User: What surface does this nanobody cover on D,D-heptose 1,7-bisphosphate phosphatase from Rhizobiaceae?

Target: MNLHRVTSSKFETPQKVIFLDRDGTIIVDKNYLSRPEDVELEIGCVEGLTKFSKAGYLLIGVTNQSGVGRGFFGLADVDQCNNRVESLLSPHGIYVSAWYICPHRPEEDCNCRKPRSGLVEQAEAIVSIDYSRSFVIGDKDADVMLGRNCGMESILVLSGAGRLHLEWAREHGYMTAATLDDAADLILSSPGI

Starting nanobody: QVKLEESGGGLVQAGGSLRLSCAASGRTSSVFFMGWFRQTPGKERELVAAIFLRVGRTHYADSVKGRFTISRDNAKSTVYLQMNSLKPEDTAVYYCAALDSYSPGFYWGPGTQVTVSS

The two are predicted to dock like this:
């Protein structure tokens, strides 16, 4: 009952959305981050997210947190870290409107671990997404493939693990940017936005 | 894990006003979205109004725009629905709904009856 999906819940006006990975994209990637005091914003994060906010994008976080399924930390630890991210962003007028989180190990074969589309599908249950004006931004091939799997453009940022995926992205013609700030410039300079 | 409790429903004459409240309790730290749905017998629940709690962006069904206003008090984990210029067609059970970062669907309150008489 409490988890019943509502089939008529879509909002009428399609929204342009930036789907954002957390680790290595918004914040410096720290292996199995679990403590809010260890949260640090990535270079270019504030500048890029400010540009997206001013341009009217809805900002939605989509993150794989397999440390929960592995037993390294709990959902409360994820919440505390995300609340710290919000506390670092809010003085700049930046709000991540929703966090969608996959807590599973890869072996659990869930629908929500990126690049599977479950986290975007959860967002679509409440937001009409303008896929042609929306993007997935992250530092890993899974983030790029999430966009592809959902019919959105993607940008690989070179922070975090992004450089490990750079040659792959270039080989397949996927967009890249050094930071979130550079990704915002790329997106907002495009005539079709 | 998230519990929702509505209040403020009742009987009102057409043209009148009601204010619904929904308080969230339990694990509310990851709740990012709250809203109001309504249901008449034999129909699916339909969205009335919703709010993204952090950014404050709101959404309304066309049938209630200009008459209903959703607002929030994040310190109390509470949202409100101010319903003005009520019509008999607004008669329904009103359900508070919430989403958190982990569940694939809504948490629901038990519902509160709103009856608008002509």
């Amino acid at each position: 009952m409490n988890l019943h999906r509502v089939t008529s819940s879509k909002f009428e006006t399609p929204q342009k959305v930036i789907f954002l990975d957390r680790d290595g994209t918004i914040i410096v990637d720290k292996n199995y981050l679990s403590r809010p005091e260890d949260v640090e914003l990535e270079i270019g994060c504030v500048e890029g997210l400010t540009k997206f906010s001013k341009a009217g994008y809805l900002l939605i976080g989509v993150t794989n947190q397999s440390g929960v399924g592995r037993g390294f930390f709990g959902l409360a630890d994820v919440d505390q870290c995300n609340n710290r991210v919000e506390s670092l962003l809010s003085p700049h007028g930046i709000y991540v409107s929703a966090w969608y989180i996959c807590p599973h190990r890869p072996e659990e074969d869930c629908n929500c671990r990126k690049p599977r589309s479950g986290l975007v599908e959860q967002a679509e249950a409440i937001v009409s997404i303008d896929y042609s004006r929306s993007f997935v931004i992250g530092d890993k091939d899974a983030d790029v493939m999430l966009g592809r799997n959902c019919g959105m453009e993607s940008i690989l940022v070179l922070s975090g693990a992004g450089r490990l995926h750079l040659e792959w992205a270039r080989e397949h013609g996927y967009m890249t940017a050094a930071t979130l700030d550079d990704a915002a410039d790329l997106i907002l300079s495009s005539p079709g936005i | 894990q998230v519990k929702l409790e509505e209040s403020g429903g009742g009987l009102v004459q057409a043209g009148g006003s009601l204010r619904l409240s929904c308080a969230a309790s339990g694990r509310t730290s990851s709740v990012f979205f709250m809203g109001w749905f309504r249901q008449t017998p034999g129909k699916e629940r339909e969205l009335v109004a919703a709010i993204f709690l952090r950014v404050g962006r709101t959404h309304y069904a066309d049938s209630v725009k200009g008459r209903f206003t959703i607002s929030r008090d994040n310190a109390k984990s509470t949202v409100y629905l101010q319903m003005n210029s009520l019509k008999p067609e607004d008669t329904a059970v009103y359900y508070c709904a919430a989403l958190d970062s982990y569940s694939p669907g809504f948490y629901w309150g038990p519902g509160t009856q709103v009856t608008v008489s002509s």

Expert: It covers a strand around target Trp99, neighbouring helices bearing Asp79, Glu86 and Ile126, and an N-terminal loop carrying Phe11. Numbering is sequential along each chain, not by an antibody scheme. All structures and outcomes here are computed, with no experimental check.

User: The first mutant combines R54K and L99N. How does it fare?

Expert: Binder Arg54 in CDR2 rests against target Glu86, and Leu99 in CDR3 against target Ile126. The pair is a predicted gain and becomes the incumbent, the design to beat. Lys54 forms a salt bridge with Glu86, while Asn99 keeps Ile126 and hydrogen-bonds to target Tyr100. Either change could be responsible.

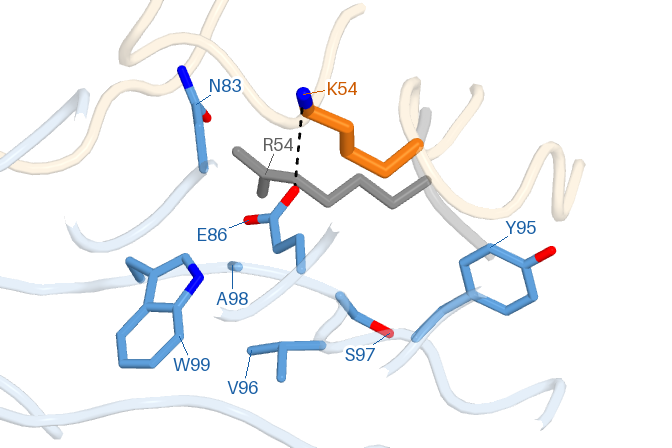
R54K near target Glu86, with the old side chain gray, the new one orange and target residues blue. Only one of the repeated predictions is pictured each time, with dashes for its possible hydrogen bonds; the discussion ignores those that don't recur across predictions.

User: What about K54R with Y102I?

Expert: Lys54 holds that salt bridge, and CDR3's Tyr102 lies against target Leu75, Asp79 and Ile101, hydrogen-bonding to Asp79. Computed binding goes down. Arg54 trades the bridge for a hydrogen bond to target Asn83, Ile102 loses Asp79, and binder Ser101 loses its bond to the backbone of target Trp99. These polar losses may add up.

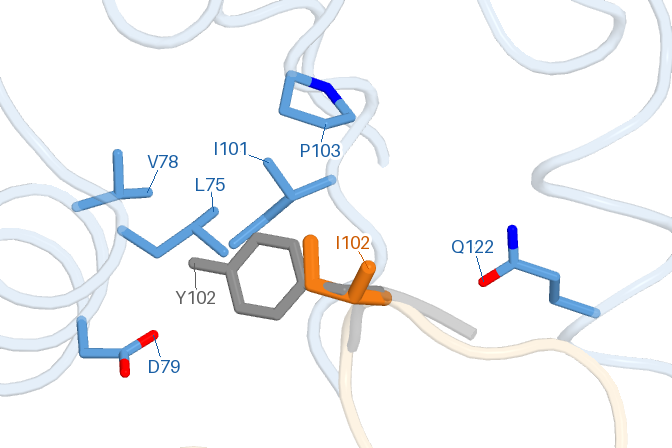
Y102I beside target Leu75, Asp79 and Ile101.

User: And Y102P?

Expert: This replaces the same tyrosine over target Leu75, Asp79 and Ile101, and is predicted to destabilize the complex greatly. No reliable placement emerges, so the contacts are unknown. Proline removes the ring and hydroxyl and might also distort CDR3.

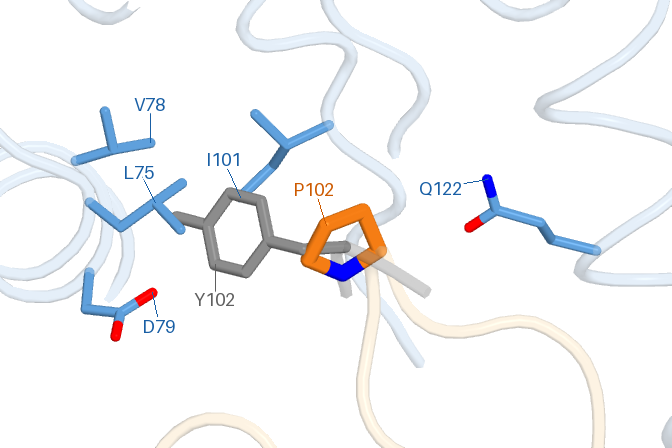
Y102P with target Leu75, Asp79 and Ile101.

User: What does F33L do?

Expert: Phe33 in CDR1 leans on target Ile126. The mutant is expected to be a much weaker binder. Leucine still reaches Ile126, but binder Phe52 no longer does, and binder Arg57 loses its hydrogen bond to target Gln15. The phenyl ring may help position CDR2.

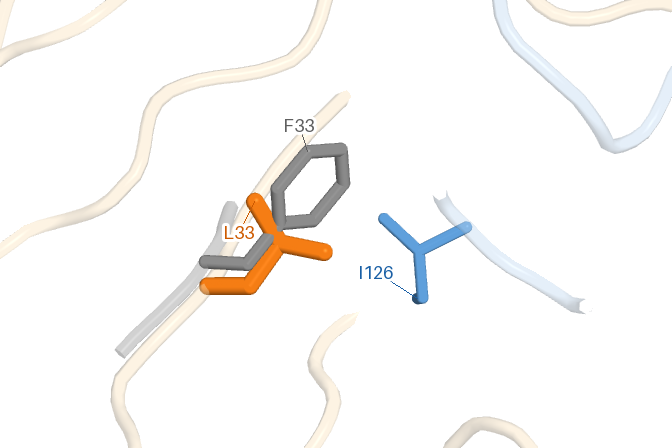
F33L against target Ile126.

User: How about Y102L?

Expert: Tyr102 supplies both packing and a hydrogen bond to target Asp79. Replacing it brings a large predicted loss. Leucine touches target Leu75, Ile101 and Pro103 but leaves Asp79, and binder Ser101 again loses its bond to target Trp99. Hydrophobic bulk alone seems insufficient here.

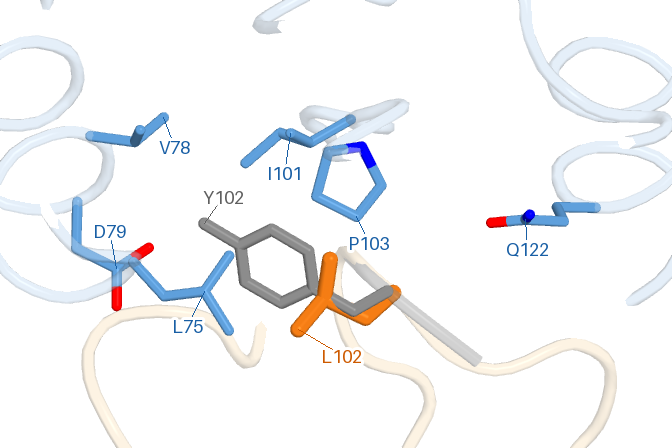
Y102L among target Leu75, Asp79, Ile101 and Pro103.

User: What happens with G105N?

Expert: Gly105 in CDR3 only grazes target Asn2, Leu3 and Ala125. Computed binding drops sharply. Asparagine finds no lasting partner, so contacts don't explain this; perhaps the loop needs glycine's backbone freedom.

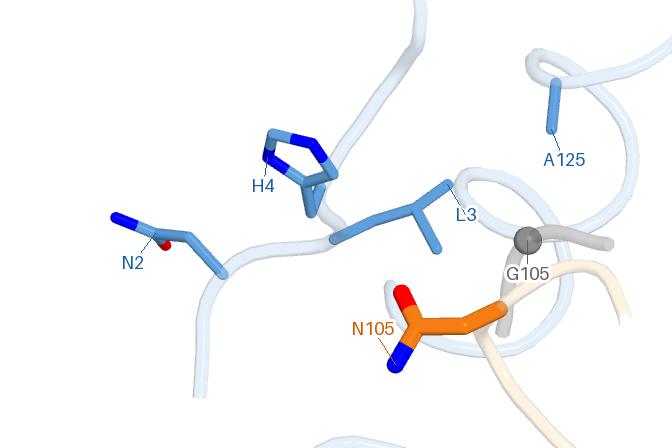
G105N near target Asn2, Leu3 and Ala125.

User: And F52S?

Expert: Phe52 in CDR2 sits against target Ser97 and Ile126. The change is predicted to destabilize the complex. Serine just brushes Ser97 and is probably too small and polar to fill the space, even though binder Phe33 picks up contacts.

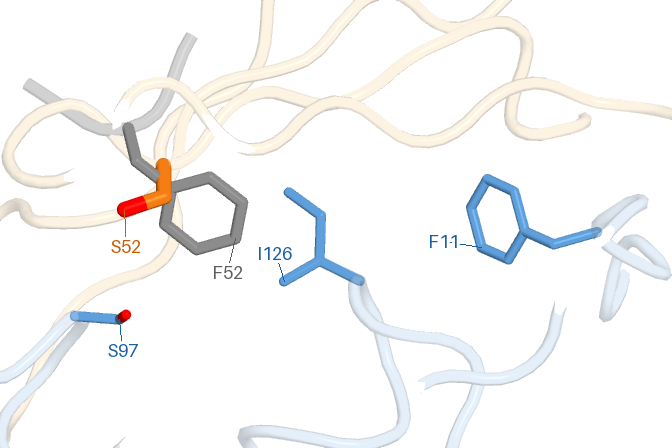
F52S with target Phe11, Ser97 and Ile126.

User: What comes of F32G?

Expert: Phe32 in CDR1 covers target Ala98 and Trp99. Computed binding is essentially unchanged, and the incumbent stays. Glycine scarcely reaches target Ser97, suggesting that the ring contributes little overall despite its contacts.

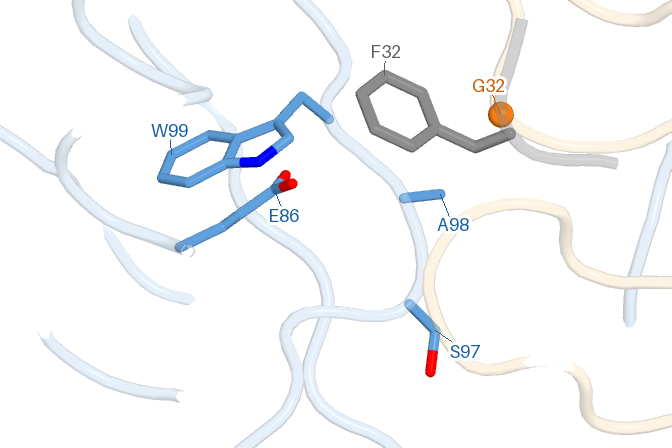
F32G beside target Ser97, Ala98 and Trp99.

User: How do F52L and R57L do together?

Expert: In CDR2, Phe52 contacts target Ser97 and Ile126, and Arg57 hydrogen-bonds to target Gln15. This mutant is expected to be a stronger binder, and both changes carry forward. The two leucines and binder Ala50 gather around target Phe11, with Leu52 also reaching target Leu58. A hydrophobic cluster plausibly outweighs the lost hydrogen bond, though neither change is isolated.

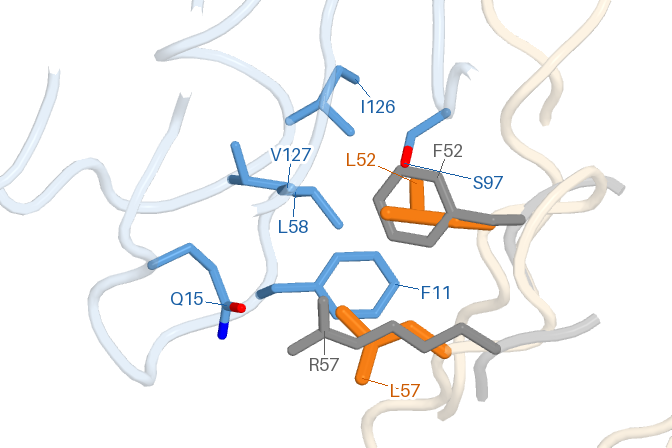
F52L and R57L around target Phe11, Gln15 and Leu58.

User: What about F33E with Y102F?

Expert: Phe33 now touches target Phe11 and Ile126, while Tyr102 hydrogen-bonds to target Asp79 and the Leu75 backbone. The predicted loss is large. Glu33 loses Phe11, Phe102 keeps its packing without either bond, and the nanobody shifts, breaking its Arg27 salt bridge to Asp79. Both a charge on a hydrophobic patch and the missing hydroxyl could contribute.

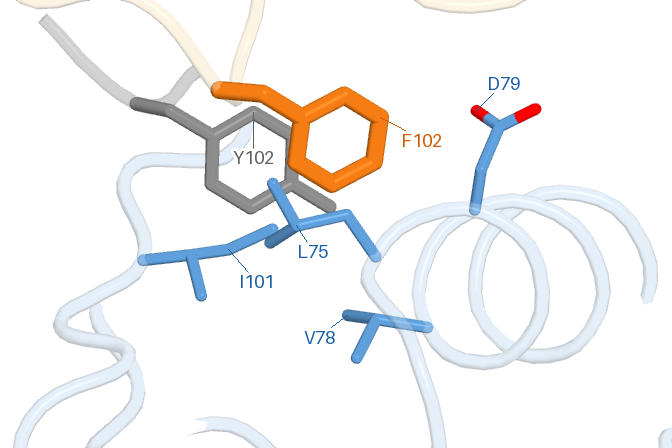
Y102F beside target Leu75, Asp79 and Ile101.

User: And F33W with S101I?

Expert: Phe33 spans target Phe11 and Ile126, and Ser101 in CDR3 hydrogen-bonds to the backbones of target Trp99 and Ile101. Computed binding falls steeply. Tryptophan keeps both partners, whereas the new isoleucine meets the strand without either bond. Lost hydrogen bonding or crowding by either larger residue may be the cause.

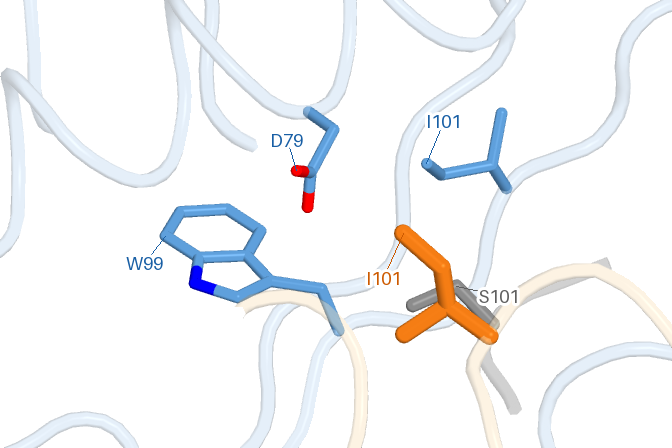
S101I near target Asp79, Trp99 and Ile101.

User: What do L52M and K54V give?

Expert: Leu52 touches target Phe11 and Leu58; Lys54 pairs with target Glu86 and touches Ser97. Predicted binding holds level, so neither change is kept. Met52 contacts target Phe11 and Ser97, and Val54 target Tyr95. New packing may offset the missing salt bridge.

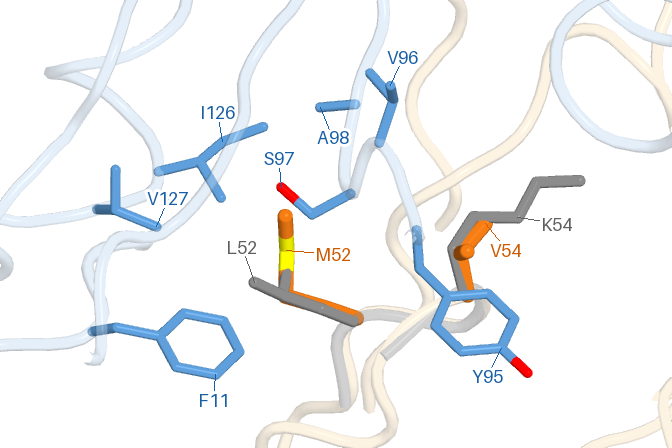
L52M and K54V with target Phe11, Tyr95 and Ser97.

User: How does Y107L fare?

Expert: Tyr107 in CDR3 rests on target Met1. There is no clear predicted gain or loss, and the incumbent remains. Leucine makes no consistent contact, so touching the target's very tip probably matters little.

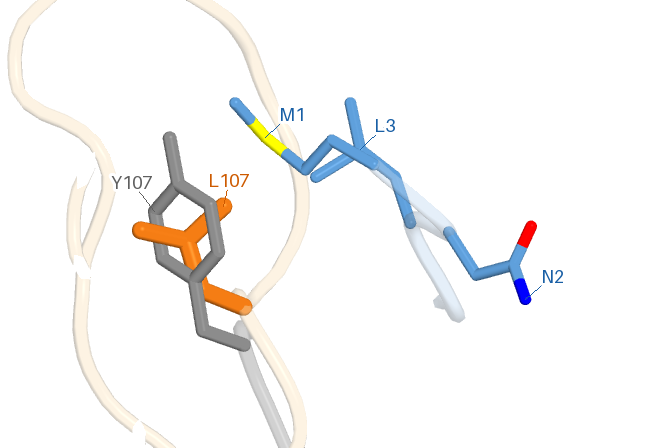
Y107L near target Met1, Asn2 and Leu3.

User: What about R27N with P104V?

Expert: Arg27 in CDR1 touches target Leu75 and forms a salt bridge with Asp79, while Pro104 in CDR3 skims target Gln122. The mutant is expected to be a weaker binder. Asn27 hardly reaches Asp79, Val104 has no stable partner, and binder Ser101 loses its hold on target Ile101. The missing charge or a looser loop could explain it.

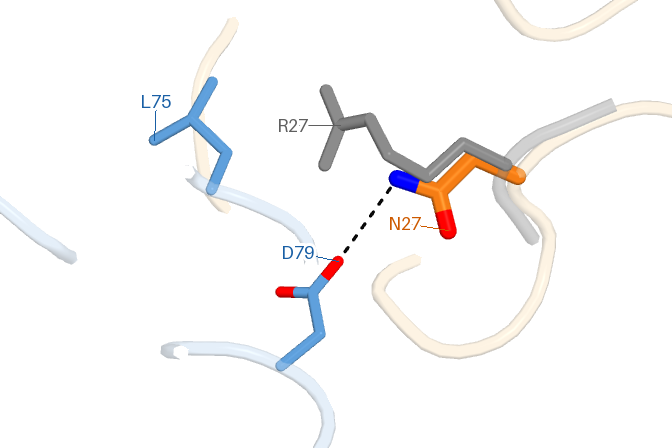
R27N beside target Leu75 and Asp79.

User: And N99L?

Expert: Binder Asn99 lies against target Ile126. Restoring leucine is predicted to stabilize the complex, giving a new incumbent. Leucine keeps that contact and binder Ser29 gains a hydrogen bond to target Asn83, although CDR3 loses two bonds to the target backbone. A nonpolar side chain likely suits Ile126 better. This hints that R54K drove the first gain, though the background has since changed.

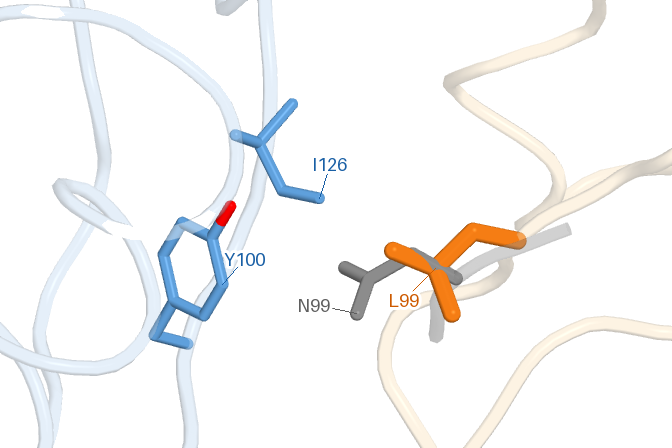
N99L with target Tyr100 and Ile126.

User: What happens with S30Y and S101I?

Expert: Ser30 in CDR1 lightly touches target Asp79, and Ser101 bonds to the target Trp99 backbone. Computed binding goes far down. Tyr30 settles against Asp79, but binder Arg27 loses its salt bridge there, and the isoleucine only skims the strand. Both mutants containing S101I do poorly, which suggests a need for serine without isolating it.

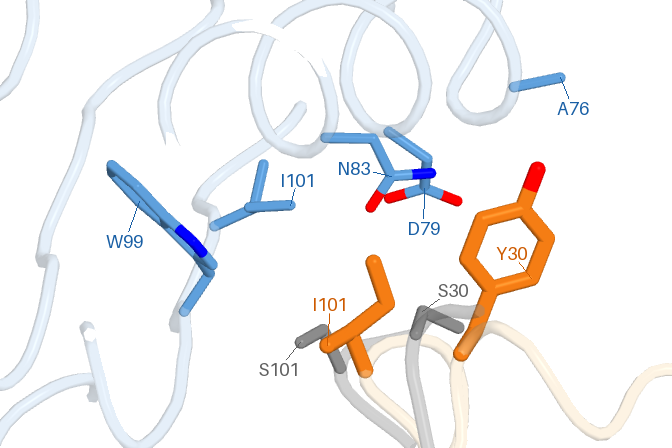
S101I and S30Y near target Asp79, Trp99 and Ile101.

User: How about F32I with Y102L?

Expert: Phe32 now contacts target Ala98 and Tyr100, and Tyr102 target Leu75, Asp79 and Ile101. Together the changes are predicted to destabilize the complex severely. Ile32 retains only Ala98, and Leu102 only Asp79. Y102L is the likelier cause, since it is costly alone while removing the Phe32 ring is tolerated.

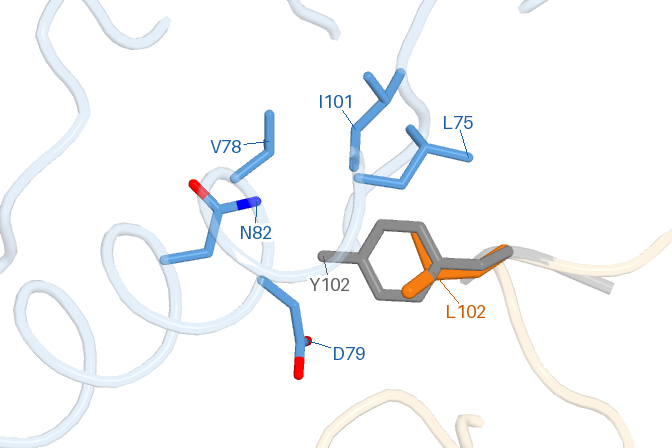
Y102L among target Leu75, Asp79 and Ile101.

User: And K54G with L57R?

Expert: Lys54 pairs with target Glu86, and Leu57 lies on target Phe11 and Gln15. The result is a large predicted loss. Gly54 gives up the bridge and merely grazes target Tyr95, while Arg57 keeps Phe11 and hydrogen-bonds to Gln15. Unlike valine, glycine offers almost no replacement packing, and arginine may suit the hydrophobic cluster less well.

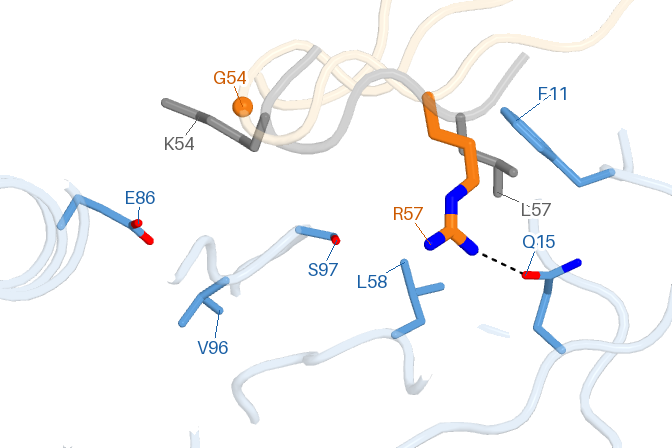
L57R and K54G with target Phe11, Gln15 and Glu86.

User: Which design comes out best?

Expert: The incumbent carrying F52L, R54K and R57L, with position 99 back to leucine. It is expected to be a much stronger binder than the start, and its interface is confidently predicted.

Final nanobody: QVKLEESGGGLVQAGGSLRLSCAASGRTSSVFFMGWFRQTPGKERELVAAILLKVGLTHYADSVKGRFTISRDNAKSTVYLQMNSLKPEDTAVYYCAALDSYSPGFYWGPGTQVTVSS

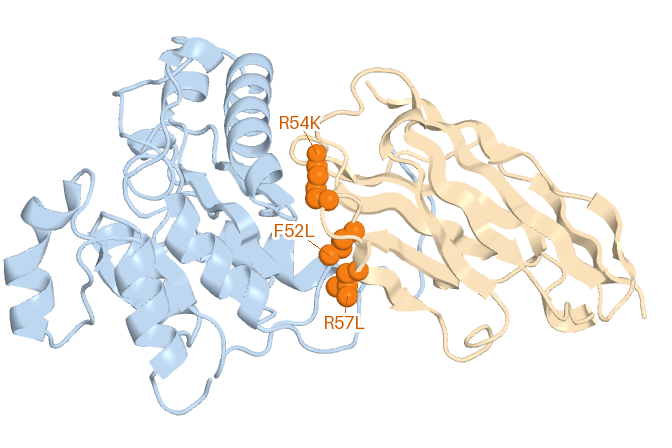
The final complex, with the target pale blue, the binder pale orange and the F52L, R54K and R57L side chains as orange spheres.

User: So what does this target want from a binder?

Expert: The predictions favor hydrophobic cover for target Phe11 and Ile126: phenylalanine at binder position 33 and leucines at 52, 57 and 99. Around target Asp79 they favor binder Tyr102, with its ring and hydroxyl, and probably Arg27. Paired changes also point to a small hydrogen-bonding serine at binder 101 against the target strand, and to lysine at 54 facing target Glu86, although valine is tolerated there alongside Met52.

Binder Phe32 and Tyr107 appear replaceable. The predictions argue against aliphatic residues or proline at 102, leucine at 33, serine at 52 and asparagine in place of Gly105, and, less certainly, against charge at 33 or bulk at 101.